An arginine on a strand of the target, with valines and a methionine nearby, was the most distinctive residue of this binding site: its long side chain offered both a surface to lean against and a positive charge to pair with. The target was an acyl-CoA dehydrogenase from Enterobacterales, possibly just one domain of it, and the binder was a helical miniprotein of 79 residues. Every structure here was computed, and every verdict on binding came from a prediction about the interface, with nothing measured.

Target sequence: MKKIVLTLLLASSFTMAHAGEYVKRNGALSLLTGNGTAEFSINASHGNASGVCNMEGIAESVGAGTGQRNRWAFSDSSSACVAVISELKDGSVNVMTRSCENYCGVSAAGSMDGRYKKK

Starting binder: QSSYKMSLSDFETLAKAAKSENGPRLLPLLLPDLMPEAGLDEIYEAFREEGRKNGASEEEIEEGVAKMAAAYEEYEAEQ

Predicted structure:
């Protein structure tokens, strides 16, 4: 368990940076993934309310679950905001947030959550 | 009626989050992500089964379940 798996992971991560653009109704997500992290940018709204959410950060890989290719978790250093970003086997990405309202206009809270499909 | 079976990867993710200082805030987001239609009791039992299968002690398993349950109660109080 302790020595063989670690060696193989180091060899492969160096070359696997990947960028993607994803959309949903009234939202956009950018990901730059590699080396155990996902650098993300989210812009979203409810479409008919004043304000938008704009959030950027670096999420750390937390291992893919059943039905997923990848999963990352974000913990904001300056607020109580946390998020989980999950890439599903079909290539879509699901976003779930908690306590991230500081990144949002008054009526936009919650609009970052949901399933984004590859553009 | 659905049944939930937890992967080793999911088990390790939840166990690590339960042990970390900042991980408990993430647990209520990770739990629904595993199986959106599963109830928490089904998820906790799947966690126990996977833990036993992979050699975790009963004490470690129940500590993890207790931390997940406590984190979820705190999350629900915020809602």
């Amino acid at each position: 368990m302790k020595k063989i798996v670690l060696t193989l992971l180091l060899a492969s991560s160096f070359t696997m940076a990947h960028a993607g653009e994803y959309v949903k109704r009234n939202g956009a997500l950018s990901l730059l993934t590699g080396n155990g992290t996902a650098e993300f940018s989210i812009n979203a709204s409810h479409g008919n309310a004043s304000g938008v959410c704009n959030m950027e950060g670096i999420a750390e890989s937390v291992g893919a679950g059943t039905g997923q290719r990848n999963r990352w978790a974000f913990s904001d250093s300056s607020s109580a905001c946390v998020a989980v970003i999950s890439e599903l086997k079909d290539g879509s990405v699901n976003v779930m947030t908690r306590s991230c309202e500081n990144y949002c206009g008054v009526s936009a809270a919650g609009s970052m959550d949901g399933r984004y499909k590859k553009k | 009626q659905s049944s939930y079976k937890m992967s080793l990867s999911d088990f390790e993710t939840l166990a690590k989050a339960a042990k970390s200082e900042n991980g408990p805030r993430l647990l209520p987001l990770l739990l629904p992500d595993l199986m959106p239609e599963a109830g928490l009791d089904e998820i906790y039992e799947a966690f126990r089964e996977e833990g036993r299968k992979n050699g975790a002690s009963e004490e470690e398993i129940e500590e993890g379940v207790a931390k997940m349950a406590a984190a979820y109660e705190e999350y629900e109080a915020e809602q």

That arginine was the target's Arg98. In the starting model, the binder's Arg25, Leu29 and Tyr75 lay against it, and Glu78 formed a salt bridge with it. The binder's second helix ran across the target's strands, presenting Leu26, Leu29, Leu30, Pro32 and Asp33. From the first helix, Ser9, Asp10 and Thr13 reached the target loop running from Val62 to Gly65, and both Asp10 and Asp33 paired with the target's Arg71. Each candidate carried one edit to the binder and was compared with the running best, initially the starting design.

The first candidate, Leu26Ser, ranked far lower in the prediction. Leu26, on the second helix, had rested against the target's Ala73 and Val82, and with serine there the model could no longer place the binder reliably. A small polar side chain covers little of such a nonpolar patch, so the likely cause was the loss of a hydrophobic anchor. The leucine stayed.

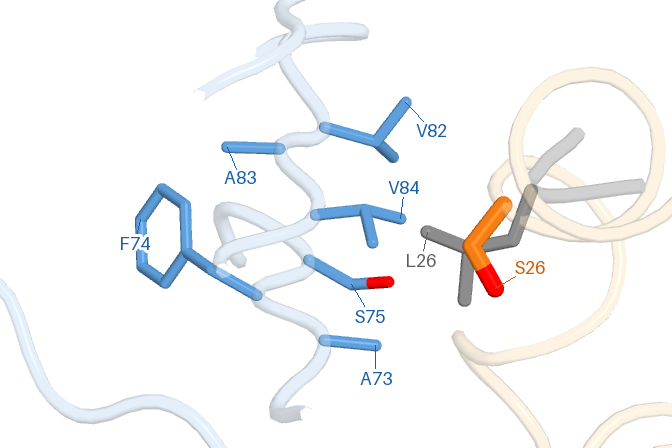
Leu26Ser near the target's Ala73, Val82 and Val84, with the old side chain in gray, the new one in orange and target residues in blue. These views use one predicted model apiece and draw its polar contacts as dashes; the text goes by what most predictions agree on, which may be fewer bonds.

Ser7Asp left the modelled interaction essentially unchanged. This binder loop position made no lasting contact with the target as either serine or aspartate. The added negative charge apparently had no partner, and the edit was set aside.

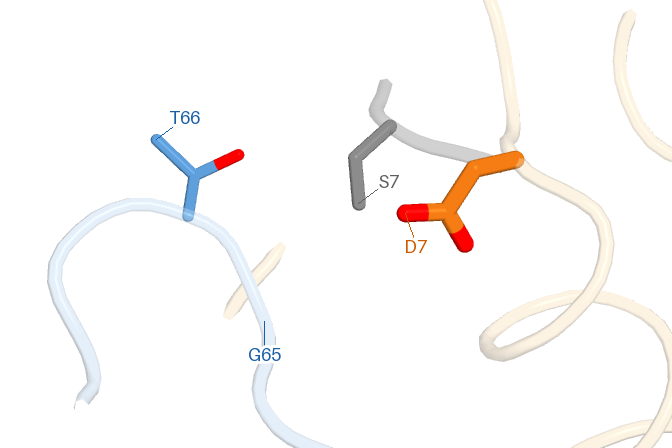
Ser7Asp, with the target's Gly65 and Thr66.

With Leu30Tyr, the modelled interaction got stronger. Leu30, on the second helix, had touched the target's Arg71 and Val84, and tyrosine kept both while also reaching Val62. A broad aromatic ring can cover valines and lie along an arginine side chain, and that extra coverage plausibly explained the gain, even though the binder's Leu29 lost touch with the target's Thr97. This candidate became the running best.

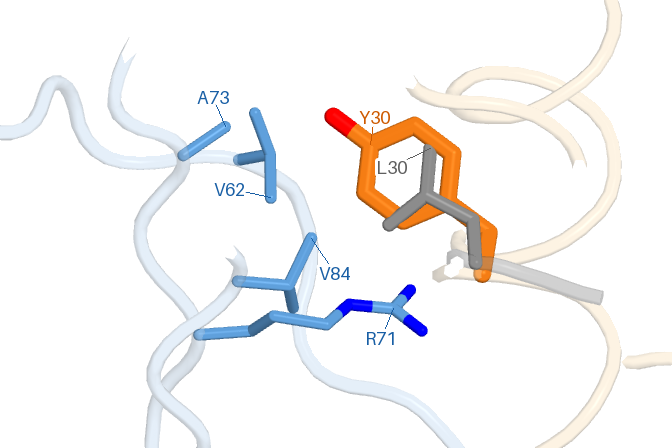
Leu30Tyr among the target's Val62, Arg71, Ala73 and Val84.

Pro28Asp made the binder far less likely to bind, by the model. Pro28, also on the second helix, had only grazed the target's Arg98. An aspartate near an arginine might suggest a salt bridge, yet no dependable binding arrangement emerged. So faint an original contact did not explain the collapse. Proline may have shaped this part of the helix, or a charge may have been poorly accommodated beside the nonpolar face. The edit was dropped.

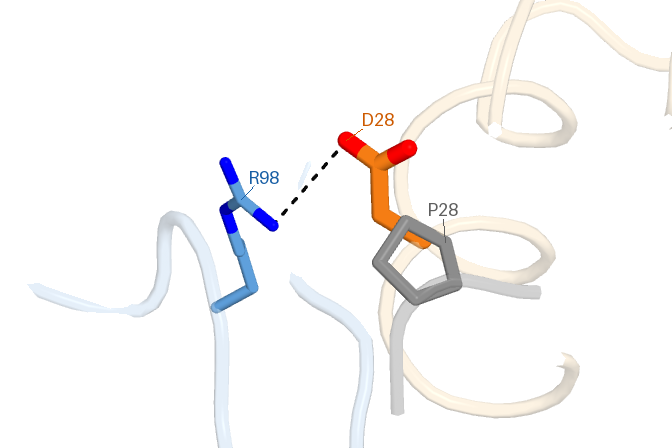
Pro28Asp beside the target's Arg98.

The candidate carrying Glu37Leu ranked about level with the running best. Glu37, farther along the second helix, had no persistent partner, whereas leucine settled against Thr66 in a target loop. A nonpolar touch at the rim probably buried too little surface to matter, and glutamate was retained.

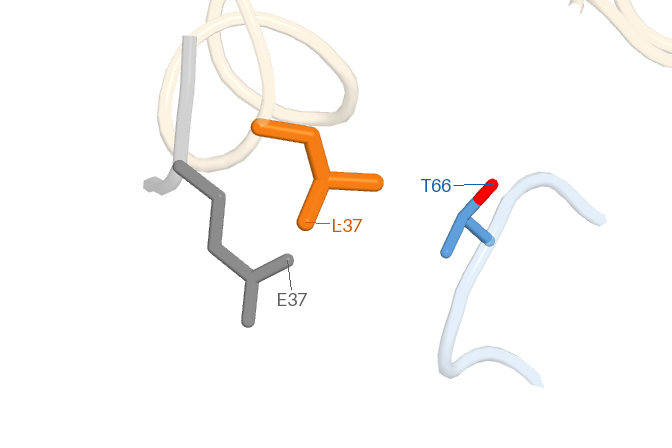
Glu37Leu next to the target's Thr66.

Gly64Val made no appreciable difference to predicted binding. The binder's Gly64 sat on the fourth helix, away from the target, and valine formed no regular contact either. Such an edit could affect the binder's own fold, but it offered the interface nothing evident and was not kept.

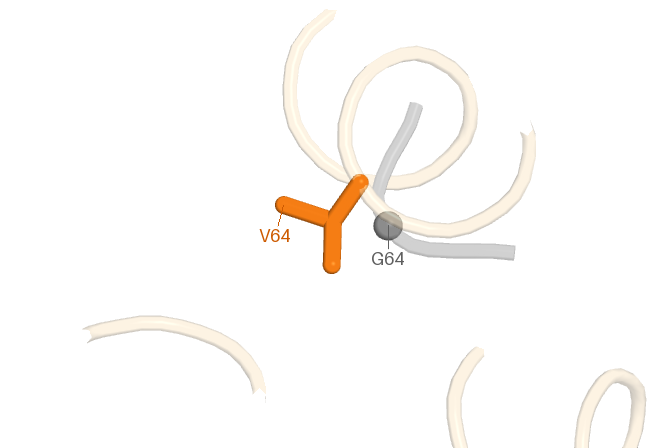
Gly64Val on the binder, with no target residue close enough to draw.

Next came Pro36Glu, which ranked higher in the prediction. Neither proline nor glutamate at this second-helix position engaged the target consistently. Elsewhere, the binder's Thr13 gained a hydrogen bond to the target's Arg71, while Asp33 lost its salt bridge to the same arginine. That exchange did not clearly account for the gain. Proline lacks the backbone NH that helical hydrogen bonding needs, so replacing it may have let the helix sit more favorably. Glu36 joined Tyr30 in the running best.

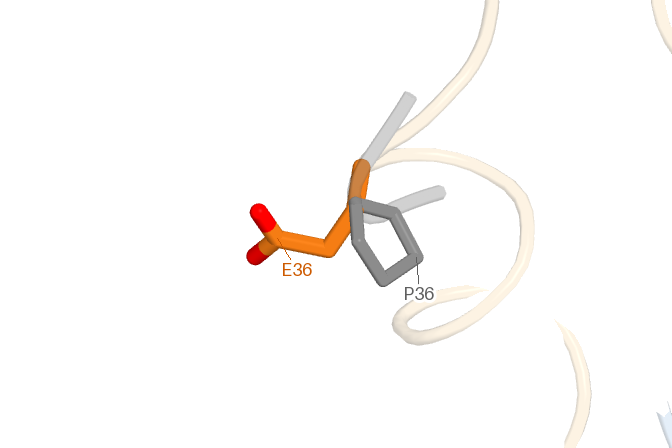
Pro36Glu on the binder, with no target residue within drawing range.

Pro32Lys strengthened the modelled interaction. Pro32 had leaned on the target's Met96, which lysine merely brushed. The neighboring binder residue, Asp33, now lay against Met96 and recovered its salt bridge with the target's Arg71. Since lysine itself did so little at the interface, the benefit probably came from removing a proline within the helix and letting Asp33 settle into a better position. The edit was carried forward with Tyr30 and Glu36.

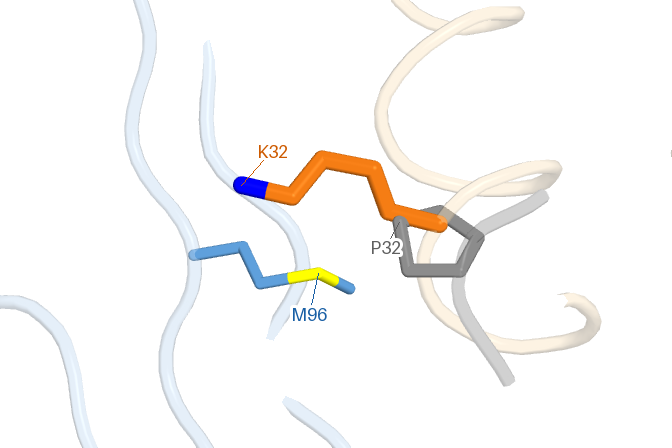
Pro32Lys beside the target's Met96.

After Tyr75Trp, the binder was about as likely to bind as before, by the model. Tyr75, on the fourth helix, lay against the target's Arg98, and tryptophan did the same. Both rings suit an arginine neighbor, but the larger one found no new partner, so tyrosine remained.

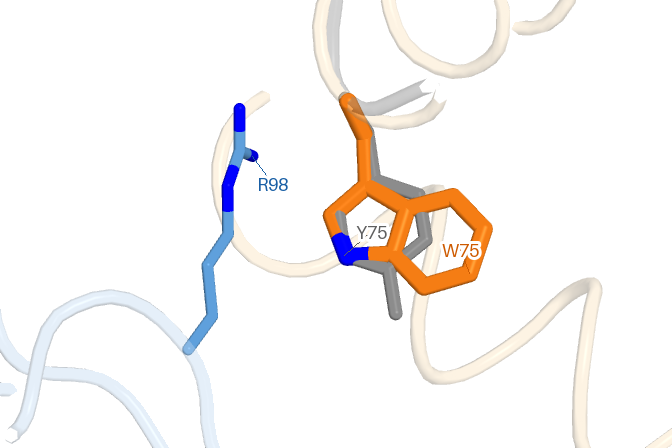
Tyr75Trp against the target's Arg98.

Tyr75Thr also held its place in the predicted ranking. The much smaller threonine still touched the target's Arg98, and the binder's Glu74 gained a salt bridge to that residue. The binder's Arg25 shifted its packing from Arg98 to the target's Val82, and Asp33 lost its salt bridge with Arg71. These changes may have offset one another. Position 75 seemed not to require an aromatic ring, but the edit brought no advantage and was not adopted.

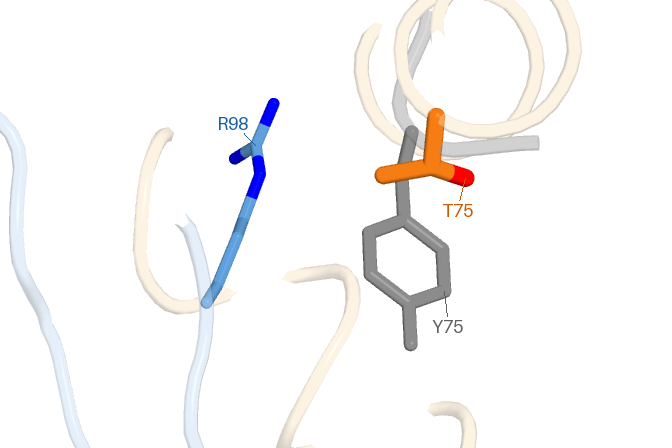
Tyr75Thr against the target's Arg98.

For Leu29Phe, the modelled interaction was neither stronger nor weaker. The binder's Leu29 sat at the center of the interface, touching the target's Val82, Ala83, Val84, Met96, Arg98 and, once again, Thr97. Phenylalanine reached all the same residues. The binder's Arg25 picked up Val82 and Glu37 picked up Thr66, while the first helix lost the hydrogen bonds from Ser9 and Asp10 to the target's loop backbone, along with Asp10's salt bridge to Arg71. The patch apparently accepted either hydrophobic side chain, and leucine stayed.

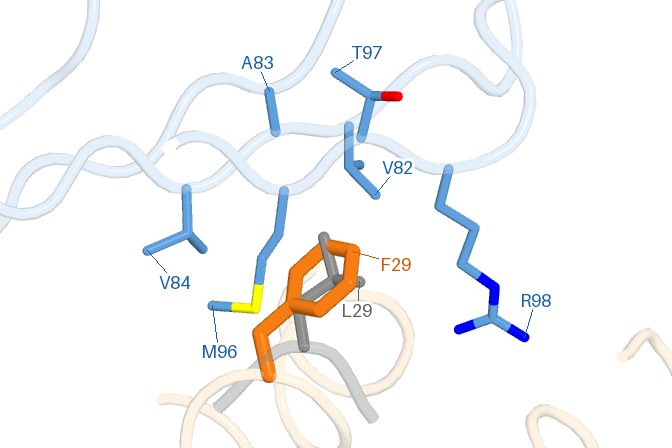
Leu29Phe over the target's Val82, Ala83, Val84, Met96, Thr97 and Arg98.

Tyr30Ser ranked far lower by the model's reckoning. In the running best at this stage, Tyr30's only steady partner was the target's Val84, yet with serine the prediction failed to settle on a credible complex. Serine kept a hydroxyl but gave up the ring, suggesting that nonpolar bulk was what this position supplied. The edit was discarded.

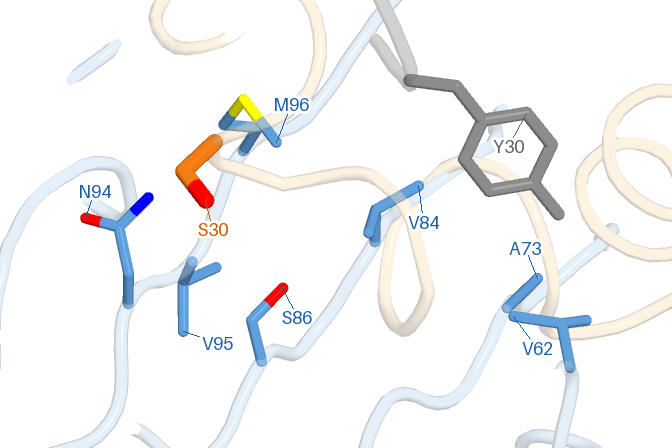
Tyr30Ser, with the variant laid onto the earlier design's pose, near the target's Val62, Ala73, Val84, Ser86 and Met96.

With Tyr30Ile, the modelled interaction got weaker. Isoleucine only skimmed the target's Val84, where tyrosine had made firm contact. The binder's Arg25 gained contact with the target's Val82, and Asp10 lost its hydrogen bond to the backbone of Thr66. Together with the leucine and serine results, this suggested that hydrophobic character held the complex together, while tyrosine's reach and flat shape gave a better fit. Tyr30 was kept.

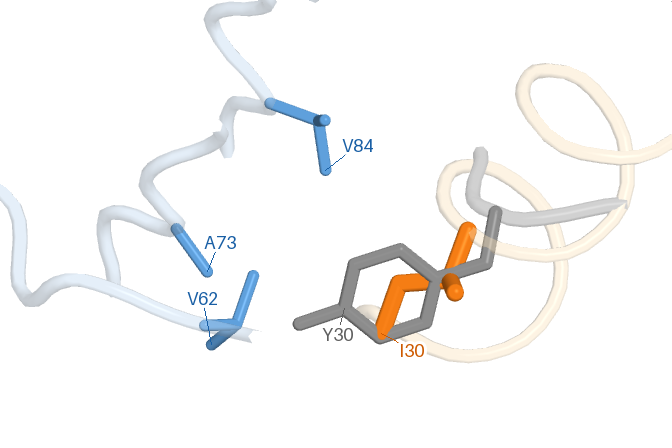
Tyr30Ile near the target's Val62, Ala73 and Val84.

Pro24Asn left the predicted ranking much as it was. Both residues, early in the second helix, made only glancing contact with the target's Arg98, and the binder's Asp10 lost its hydrogen bond to the target's Thr66 at no evident cost. Proline is well tolerated in the first turn of a helix, which may be why removing this one brought no benefit. The running best was unchanged.

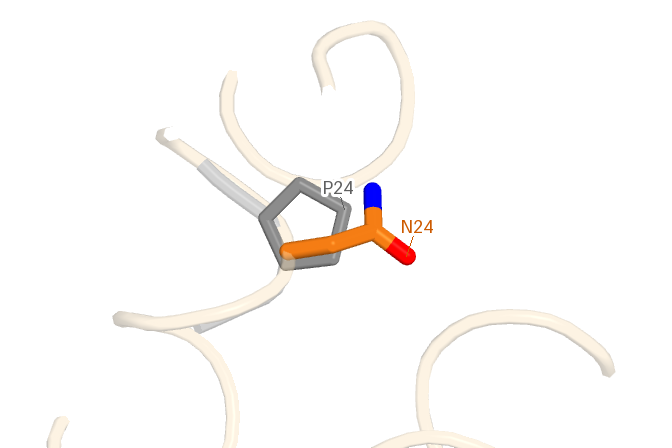
Pro24Asn on the binder, with no target residue near enough to show.

Leu29Tyr left the binder less likely to bind, by the model. Tyrosine still touched the target's Val84, Met96 and Arg98 and formed a hydrogen bond to the backbone of Thr97, but it gave up Val82 and Ala83. The surrounding shifts resembled those with phenylalanine, including the lost polar contacts of the first helix, with an added hydrogen bond from the binder's Glu37 to the target's Thr66. Because phenylalanine had been tolerated, the hydroxyl was the likely problem: satisfying it may have drawn the ring off part of the nonpolar patch. Leucine was retained.

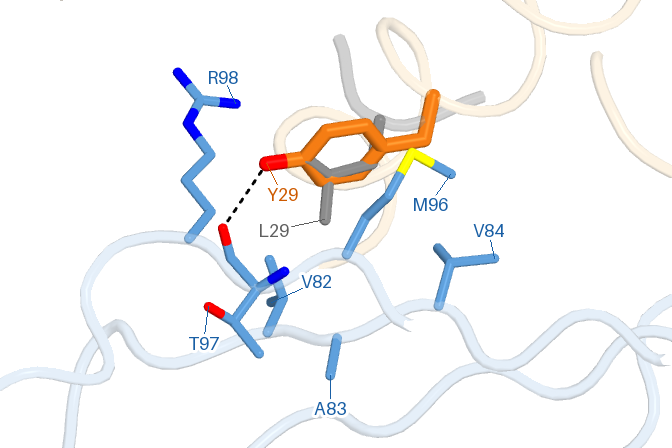
Leu29Tyr over the target's Val82, Ala83, Val84, Met96, Thr97 and Arg98.

Arg25Gln produced no real change in the modelled interaction. The binder's Arg25 had hydrogen-bonded to the target's Ser99 and the backbone of Ala80, and through its own backbone to Arg98, despite the nearness of the two positive charges. Glutamine preserved these bonds, removed the charge conflict and traded packing against Ala80 for Val82, while the binder's Asn22 gained a hydrogen bond to the target's Ser75. The shared hydrogen bonds probably mattered more than the charge, and the edit was not taken up.

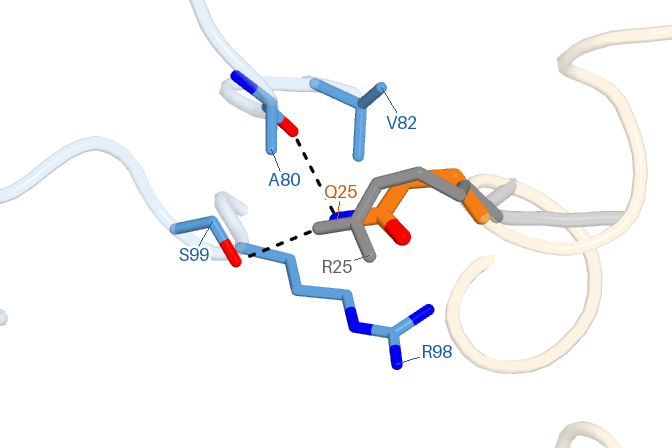
Arg25Gln among the target's Ala80, Val82, Arg98 and Ser99.

The best design overall therefore carried Leu30Tyr, Pro32Lys and Pro36Glu, all on the second helix. It ranked far higher than the starting design, and its interface was predicted with confidence.

Final binder: QSSYKMSLSDFETLAKAAKSENGPRLLPLYLKDLMEEAGLDEIYEAFREEGRKNGASEEEIEEGVAKMAAAYEEYEAEQ

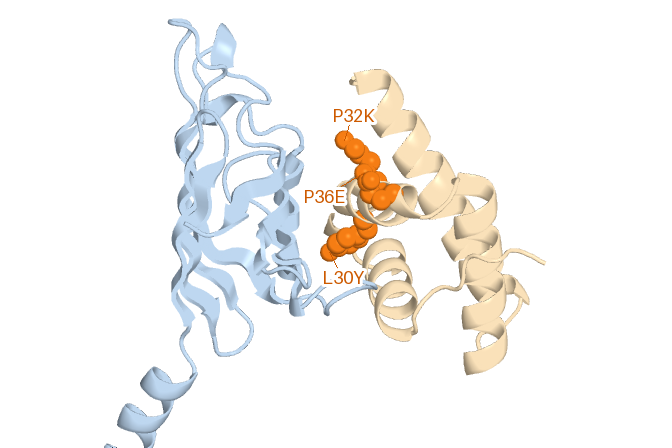
The whole final complex, with the target in pale blue, the binder in pale orange and the side chains that differ from the start as orange spheres.

Against this target, the predictions favored a helix that laid hydrophobic side chains across the strands at binder positions 26, 29 and 30. Leucine suited position 26, over the target's Ala73 and Val82. Position 29 took leucine or phenylalanine on the patch formed by Val82, Val84, Met96 and Arg98, and position 30 did best with tyrosine against Val84. Around this core, the best model used the binder's Asp10, Thr13 and Asp33 to engage the target's Arg71, Glu78 to pair with Arg98, and Ser9 and Asp10 to bond with the loop backbone, although none of these was edited directly. Position 25 accepted arginine or glutamine as a hydrogen-bonding partner for the target's Ala80 and Ser99, and position 75 tolerated both large and small side chains.

The predictions also favored lysine at binder position 32 and glutamate at 36 over the original prolines, probably for the sake of the helix, though that preference did not extend to the edits tried at Pro24 and Pro28. They argued against serine at 26 or 30, isoleucine in place of Tyr30, tyrosine at 29 and aspartate at 28, and gave no reason to add bulk or charge at positions 7, 37 or 64.